Reading side-chain replacements in a minibinder against a toxin-binding domain

Target, an antitoxin Xre/MbcA/ParS-like toxin-binding domain-containing protein from Pseudomonas: MKQTRLSTARAQPGSAERQGCKPTAYLIGDQPVPPSSLRVYLMVRAGFTLTDVKTMISSSALYCDAGILKRVMGRSVCTLQRKARESGNARLNAQQSAIAFHYARVLEHATAVFGSQLQAEAWLGWPCRHLEGYVPLDMVENAVGFQTVEAYLQRVEMGVYQ

Starting binder, a 79-residue minibinder: SRKEKVRDIFFKFLMRFHYGGMDDDVDDSFEEFLKEQEENLDEEERKLLRKLFKKFKDDIKDLSPKQAVKKVKKVVEKL

Computed backbone of the complex, before any changes:
């Protein structure tokens, strides 16, 4: 029987590192060289831990107030809570993890475009004129909406809406 | 703190002005925004927010979001 090791060198970032972390870093780590898209796909397929997703959400007042955890987990809230009680830390499935990653990505991208997380949140949480009055955060609920929001942020970055 | 709250609310105004479909007249838009924030602001906060708006109103249309973040933080520290 293989010896079980409790801790690894890959312990999640310390609480001091959480402050100022990019939203995706809570899910995939904060490395000088970002992981490849293939590596991210594999991490999403394996599933993020409920703890890491909750930590990412807690880094944003908007995401806390908008109930993003419930949007990510959908009908699985009871199932994941039960698994967390039994094993101490449950994992989201691949689809939930992809949705969590989209929320982390959009916040991170908007922060880079607008210059602060506060401005990113102000934009994400309010009806956007250039998106027919839809709230960008609500659009991230599925892949098509996510792609639409990402394309908009790229246009803003290129100066289309100044 | 009070200054940080005022800063955050001013950032919200900037985002609504540029992306939220407000009137192109910057003074009218700011007054409309203040009315919406009425229950969230006490009199001292309103005074600070007006002071901050006065310092930036001539530049608002030409500031990039990143430039605005940097400049607003510096001004708030001096209030």
């Amino acid at each position: 029987m293989k010896q079980t090791r409790l801790s690894t060198a890959r312990a999640q970032p310390g609480s001091a590192e959480r402050q100022g972390c990019k939203p995706t870093a809570y899910l995939i780590g904060d490395q000088p060289v970002p992981p490849s898209s293939l590596r991210v796909y594999l991490m999403v397929r394996a599933g993020f831990t409920l703890t890491d997703v909750k930590t990412m959400i807690s880094s944003s007042a908007l995401y806390c107030d908008a109930g993003i955890l419930k949007r990510v987990m959908g009908r699985s809230v009871c199932t994941l809570q039960r698994k967390a009680r039994e094993s101490g830390n449950a994992r989201l499935n691949a689809q939930q993890s992809a949705i969590a990653f989209h929320y982390a990505r959009v916040l991170e991208h908007a922060t880079a475009v607008f210059g602060s997380q506060l401005q990113a949140e102000a934009w994400l949480g309010w009806p956007c004129r250039h998106l027919e009055g839809y709230v960008p955060l609500d659009m991230v609920e599925n892949a098509v909406g996510f792609q639409t929001v990402e394309a908009y942020l790229q246009r803003v970055e290129m100066g289309v809406y100044q | 703190s009070r200054k940080e709250k005022v800063r955050d609310i001013f950032f919200k105004f900037l985002m609504r002005f540029h992306y939220g479909g407000m009137d192109d007249d910057v003074d009218d838009s700011f007054e409309e925004f203040l009315k919406e924030q009425e229950e969230n602001l006490d009199e001292e906060e309103r005074k600070l927010l007006r002071k901050l708006f006065k310092k930036f109103k001539d530049d608002i249309k030409d500031l990039s979001p990143k430039q605005a973040v940097k400049k607003v933080k510096k001004v708030v520290e001096k209030l």

The target site joins a helical patch to neighboring loops. The patch offers the target's F114, L118, A122 and W123, which are largely apolar, with the polar Q119 among them. The loops add G115, W126 and R129. In the starting model, binder helix 1 lays D8, F11, M15, R16 and Y19 across this surface, while helix 4 brings P65, K66 and V69 to the F114–G115 end. Y19 also pairs backbone to backbone with the target's R129.

No structure here was solved and no binding was measured; computation supplied the models and judged whether each replacement strengthens, weakens or preserves binding. Each variant is built on the incumbent, the best design so far, and compared with it.

1. Is the G20D, G21A variant predicted to bind the target more strongly? No, it appears to bind much more weakly, and the incumbent stays. Both glycines sit in the loop after binder helix 1, where G20 grazes the target's W126 and P127 and G21 grazes R129. With aspartate and alanine there, the model no longer settles on a reliable placement. Losing two adjacent flexible glycines at once may strain the turn, but the pair cannot be split into separate effects.

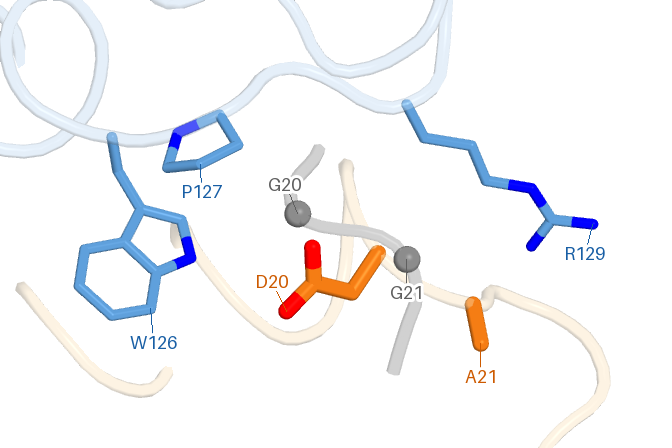
G20D and G21A laid onto the earlier design's pose, with the old side chains gray, the new ones orange and the target's W126, P127 and R129 blue. The close-ups each come from a single predicted structure, whose polar contacts are dashed; a bond that most other predictions lack is treated as absent in the text.

2. Would K66R likely compromise the hold of the binder on the target? Yes, the prediction is a weaker hold, so the incumbent stays. K66, on binder helix 4, hydrogen-bonds through its side chain to the backbone of the target's A112 and lies against G115. Arginine keeps the positive charge and the hydrogen bond but loses the G115 contact. Its bulkier head group probably suits this small spot less well.

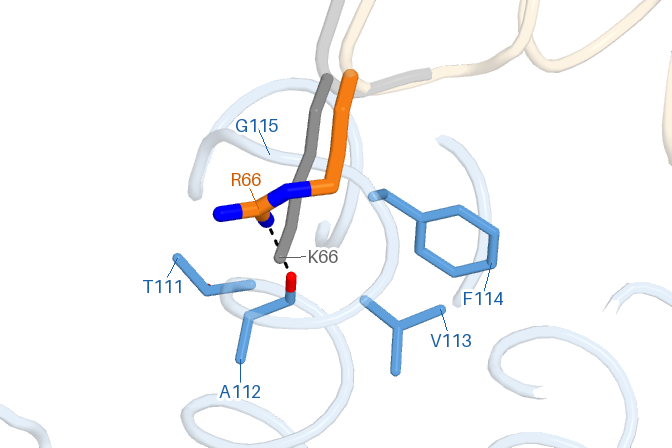
K66R beside the target's T111, A112, V113, F114 and G115.

3. Should K12H go into the affinity-maturation round? No; it seems to undermine predicted binding badly, and the incumbent is kept. K12 is on binder helix 1, where it only brushes the target's A122. With histidine, the modelled complex loses any dependable arrangement. So slight a starting contact does not explain so large a drop, though a polar ring has little to pair with at an alanine.

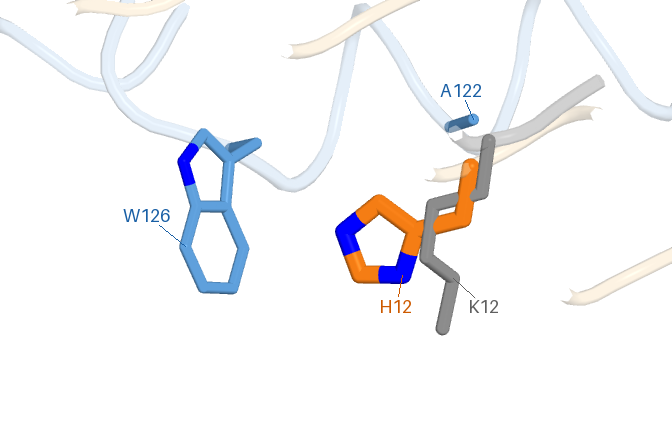
K12H near the target's A122 and W126.

4. Rate K66I, V69N as a modification to the binder's binding. Strongly harmful, most likely, in the prediction; the incumbent is unchanged. Both residues are on binder helix 4 and touch the target's G115, and K66 also holds the backbone of A112. Isoleucine cannot make that side-chain hydrogen bond, and asparagine puts a polar group where valine made an apolar contact. Either could contribute to the loss of a credible pose, and the variant does not say which matters more.

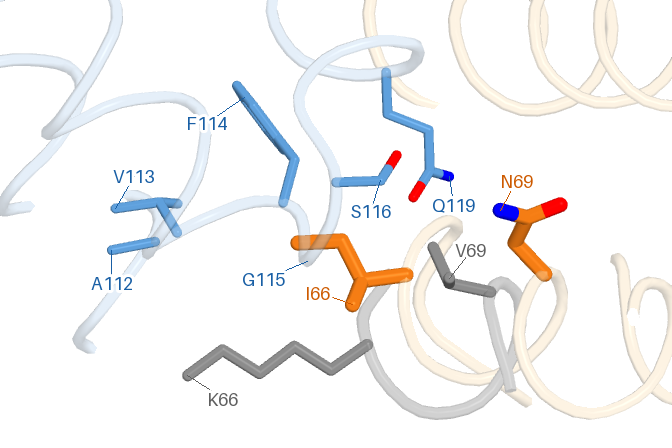
K66I and V69N laid onto the earlier design's pose, near the target's A112, V113, F114, G115, S116 and Q119.

5. Would L14V be considered an affinity-maturing change? No, it erodes predicted affinity, and the incumbent stays. L14 is on binder helix 1 but has no lasting contact with the target; valine gains only a faint touch on Q119. The interface therefore does not explain the loss. Valine is smaller, so it may support the binder's own packing less well.

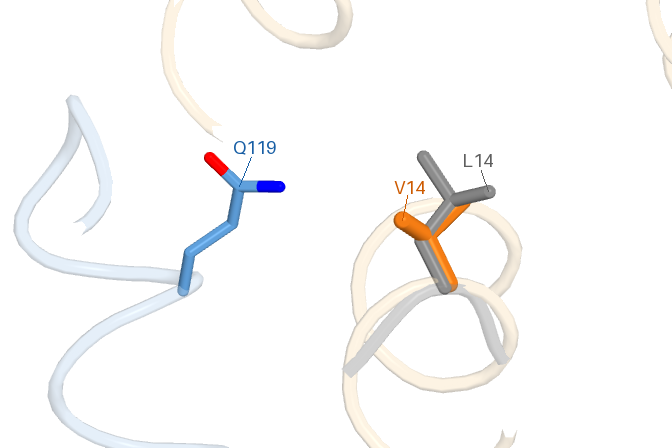
L14V near the target's Q119.

6. Might the V26P, P65Y variant be expected to bind the target more poorly? Yes, much poorer binding is predicted, and the incumbent remains. V26, on binder helix 2, does not steadily touch the target, whereas P65, on helix 4, rests against F114. The model finds no trustworthy pose with both changes. Proline often disturbs a helix, and tyrosine is far bulkier than proline, so either replacement could be at fault.

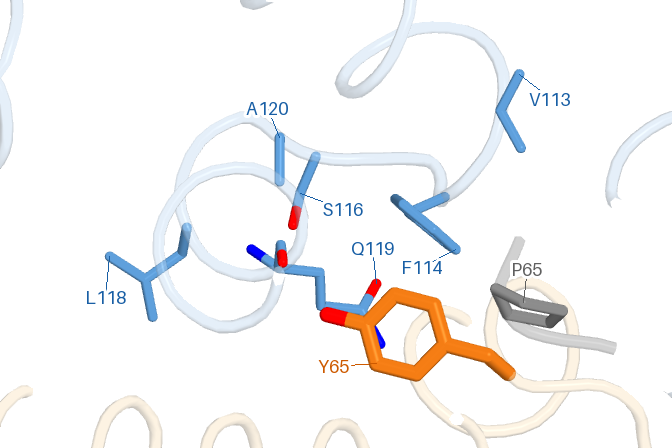
P65Y laid onto the earlier design's pose, near the target's V113, F114, S116, L118, Q119 and A120.

7. Is the F11L variant predicted to bind the target more strongly? Yes, it appears to bind more strongly, and it becomes the incumbent. On binder helix 1, F11 covers the target's L118 and Q119; leucine keeps L118 and gives up Q119. Elsewhere, the backbones of binder F17 and G20 gain hydrogen bonds to R129. A smaller, fully apolar side chain seems enough for L118, and may let the neighboring turn sit closer.

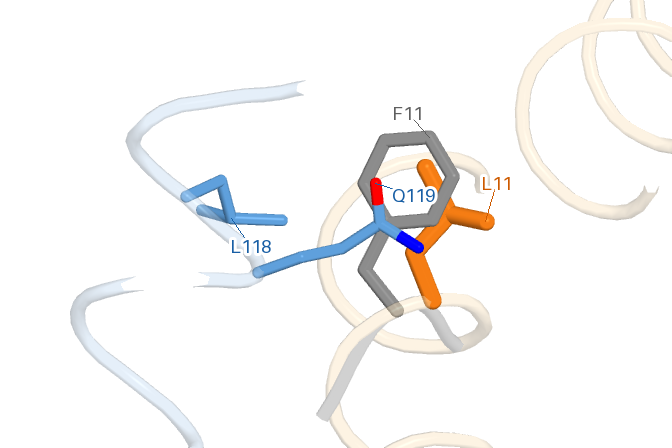
F11L beside the target's L118 and Q119.

8. Would Y19E, K61L likely compromise the hold of the binder on the target? Yes, severely, by the prediction, so the F11L design stays the incumbent. Y19, at the end of binder helix 1, lies against F114, W123 and Q162 and pairs through its backbone with R129. K61, in the loop before helix 4, only skims Q162. Together the changes leave no believable pose. Glutamate swaps an aromatic ring for a charge beside aromatic target residues, a likely cost, though K61L is not tested apart from it.

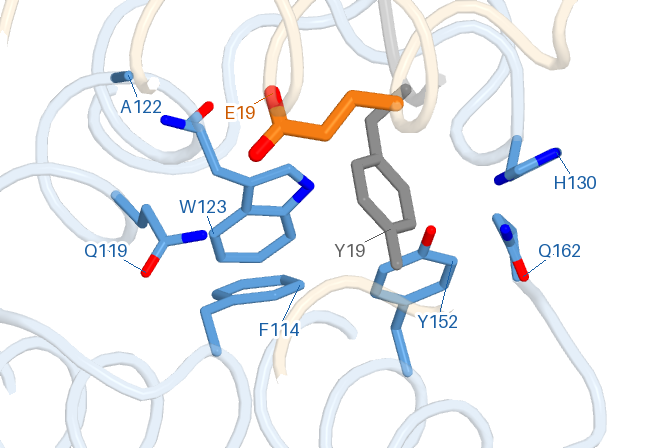
Y19E laid onto the earlier design's pose, near the target's F114, Q119, A122, W123, H130, Y152 and Q162.

9. Should K66A go into the affinity-maturation round? No; it seems to undermine predicted binding, and the incumbent holds. The lysine's side-chain hydrogen bond to the backbone of A112 disappears, as does its contact with G115, leaving alanine a light touch on F114. Alanine is too short and has no polar group to replace what lysine does here.

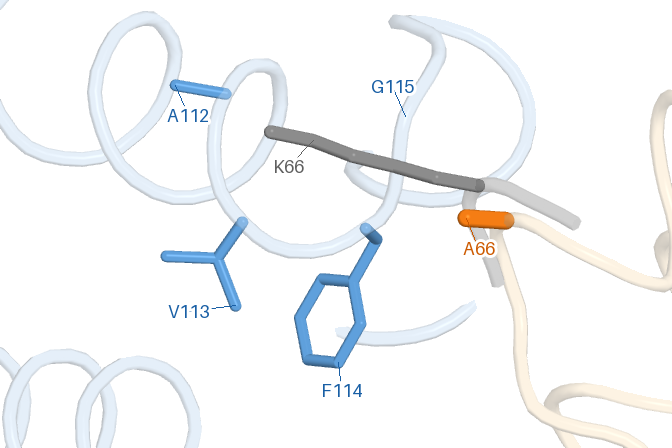
K66A near the target's A112, V113, F114 and G115.

10. Rate K66P as a modification to the binder's binding. Harmful, most likely, in the prediction; the incumbent does not change. Proline, too, loses the A112 hydrogen bond and the G115 contact, and merely skims V113 and F114. The backbone of neighboring P65 also lets go of Q119. Binder L11 now reaches Q119, but that does not appear to compensate. As with alanine, the missing polar group is the simplest explanation.

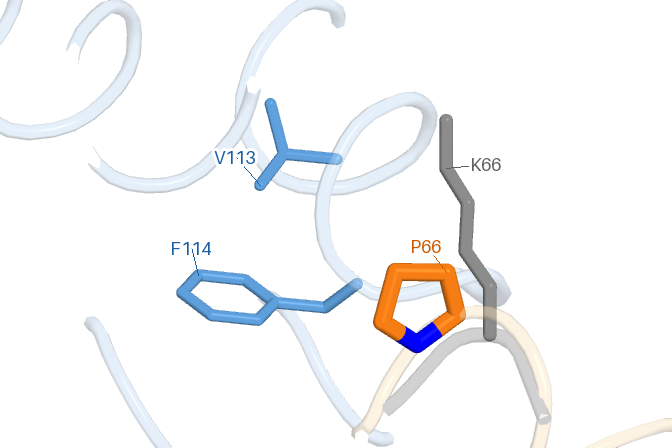
K66P near the target's V113 and F114, with the old binder laid onto the new pose.

11. Would L63K be considered an affinity-maturing change? No, it erodes predicted affinity, and the incumbent stays. L63 sits in the loop before binder helix 4, and its backbone hydrogen-bonds to the target's Q162. Lysine has no steady contact. M15 also comes away from W123, and P65 loses both F114 and its backbone bond to Q119. Trading an apolar side chain for a charged one may unsettle this loop, since the losses spread beyond position 63.

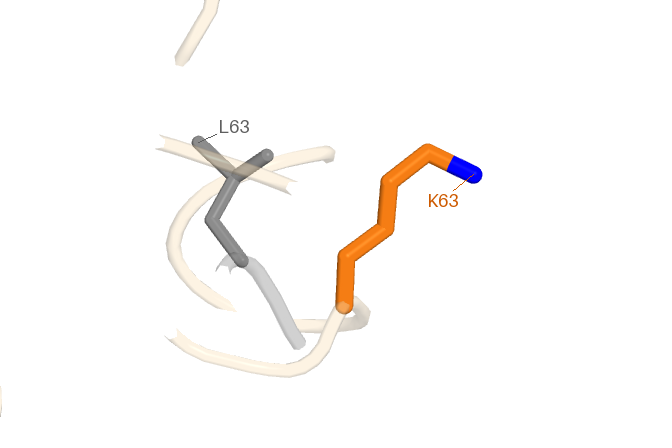
L63K with the old binder laid onto the new pose, where no target residue is close enough to be drawn.

12. Might the Y19R, E36I variant be expected to bind the target more poorly? Yes, far poorer binding is predicted, and the incumbent is retained. The binder takes up a different pose. Y19 gives up F114, W123, Q162 and R129; the new arginine instead forms a salt bridge with the target's D138, bonds to the backbone of G125 and touches V135, but lies near the like-charged R71. E36, on binder helix 2, loses its contact with W126. An arginine probably cannot stand in for the aromatic ring, though E36I may share the blame.

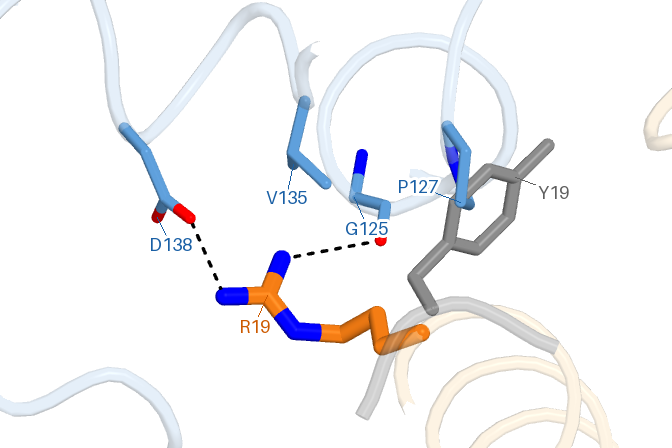
Y19R near the target's G125, P127, V135 and D138, with the old binder laid onto the new pose.

13. Is the P65I variant predicted to bind the target more strongly? No, it appears to bind more weakly, so the incumbent stays. P65 rests against F114, and its backbone hydrogen-bonds to Q119; isoleucine only skims Q162. M15 loses W123, and K66 loses both A112 and G115. Isoleucine is apolar too, so polarity is not the issue; its different shape may shift the start of helix 4.

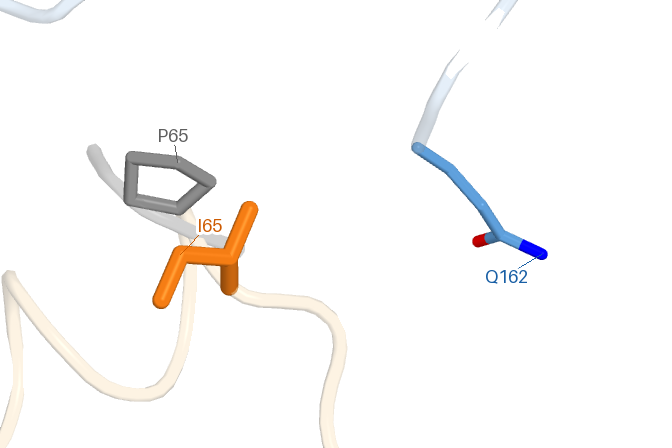
P65I near the target's Q162, with the old binder laid onto the new pose.

14. Would K12I likely compromise the hold of the binder on the target? Unlikely; the hold would probably tighten, by the prediction, and this variant becomes the incumbent. Lysine at position 12 touches A122 alone, while isoleucine covers both L118 and A122. An uncharged, apolar side chain plausibly suits these two apolar target residues better.

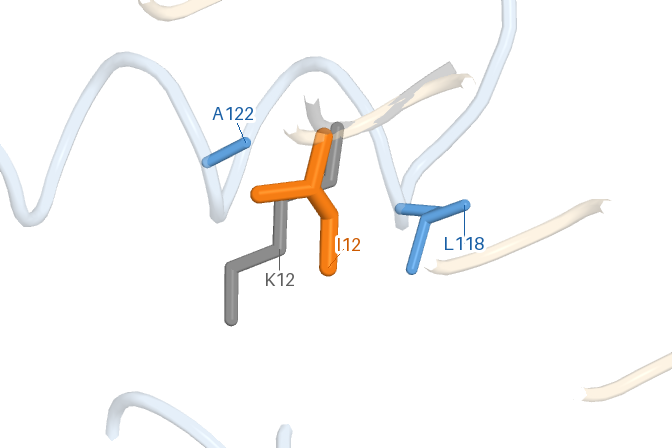
K12I beside the target's L118 and A122.

15. Should E36D go into the affinity-maturation round? Optional; predicted binding seems about the same, and the incumbent stays. On binder helix 2, E36 only grazes W126, and the shorter aspartate, with the same charge, no longer reaches it. Y19 gains a side-chain hydrogen bond to the backbone of Q162. The small loss and the gain may roughly cancel.

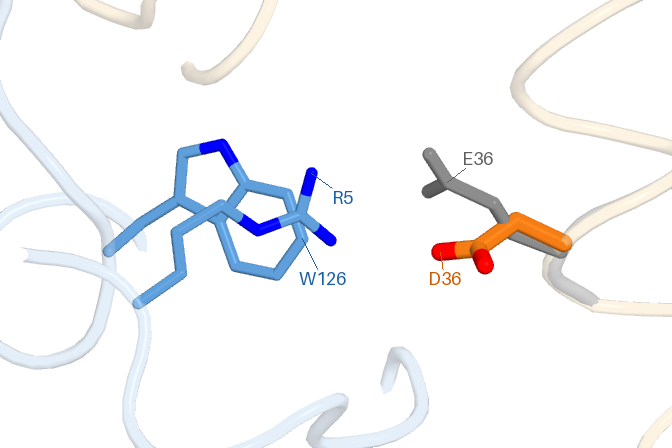
E36D near the target's R5 and W126, with the old binder laid onto the new pose.

16. Rate D8Y as a modification to the binder's binding. Strongly harmful, most likely, in the prediction; the incumbent is kept. D8, on binder helix 1, sits against L118. Tyrosine keeps that contact and adds A11, and L11 gains Q119, so the contacts do not explain the fall. The pose shifts, however, and the much larger side chain may be what pushes it.

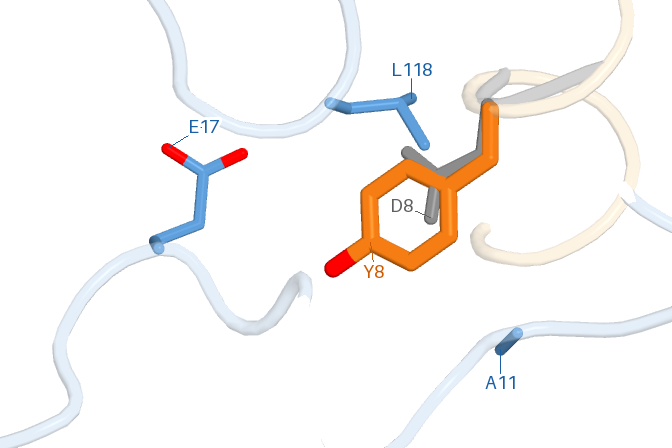
D8Y near the target's A11, E17 and L118, with the old binder laid onto the new pose.

17. Would S29A, K74E be considered an affinity-maturing change? Yes, it matures predicted affinity, and the pair is carried forward in the new incumbent. S29 is on binder helix 2 and K74 on helix 4, and neither touches the target steadily before or after. The contacts leave the gain unexplained. It may come from within the binder, and the two replacements cannot be credited separately.

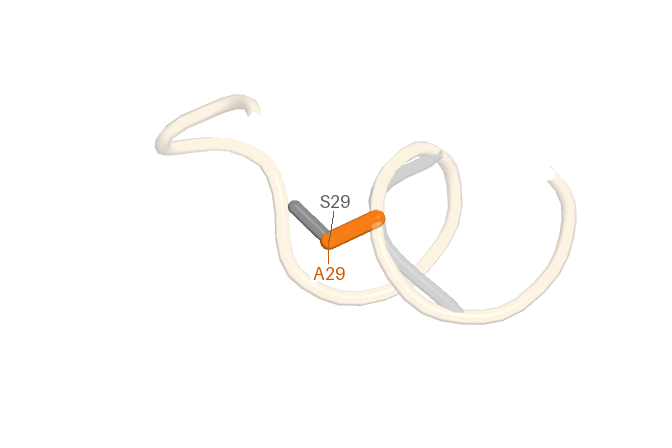
S29A with the old binder laid onto the new pose, where no target residue is close enough to be drawn.

18. Might the G21D variant be expected to bind the target more poorly? No; predicted binding should be similar, and the incumbent is not replaced. G21, in the loop after binder helix 1, lightly touches P127 and R129. Aspartate lies against P127 and pairs with its backbone, and Y19 gains V156, but K5 loses P13. The gains and the loss may offset each other.

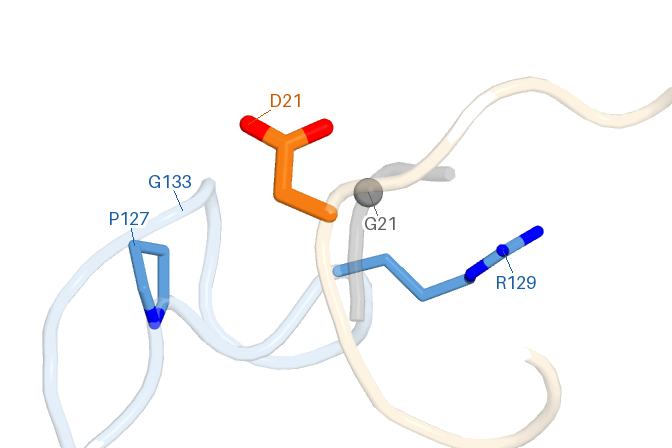
G21D near the target's P127, R129 and G133.

The best design therefore carries F11L, K12I, S29A and K74E, and its predicted improvement over the start is large.

Final binder: SRKEKVRDIFLIFLMRFHYGGMDDDVDDAFEEFLKEQEENLDEEERKLLRKLFKKFKDDIKDLSPKQAVKKVKEVVEKL

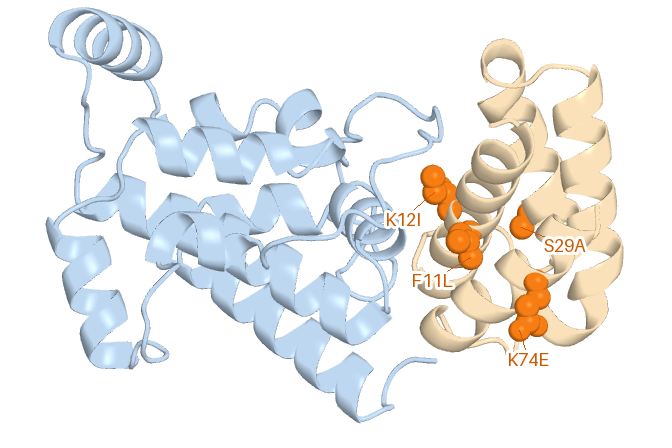
The whole final complex, with the target pale blue, the binder pale orange and the side chains that differ from the start shown as orange spheres.

What this target wants, as far as the predictions go, is an apolar face on binder helix 1. They favor leucine at 11 and isoleucine at 12 against the target's L118 and A122, with M15 alongside on F114, Q119 and A122. Histidine at 12 is disfavored. More contact with Q119 is no goal in itself, since L11 reaches it in two variants predicted to be weaker. At 8, the small, acidic aspartate is favored over tyrosine.

At 19, they favor an aromatic side chain against F114 and W123. Both charged replacements fare far worse, though each came with a second change. At the start of helix 4, proline is favored at 65, and lysine at 66, where it both bonds to the backbone of A112 and rests on G115. Arginine keeps only the bond and still falls short. V69 is best left alone, on thinner evidence, as its only replacement was paired with K66I.

The turn after helix 1 tolerates aspartate at 21, but changing both glycines together is disfavored. Away from the interface, L14 and L63 are better kept apolar and full-sized, and the gain from S29A with K74E is a reminder that positions off the target can matter too.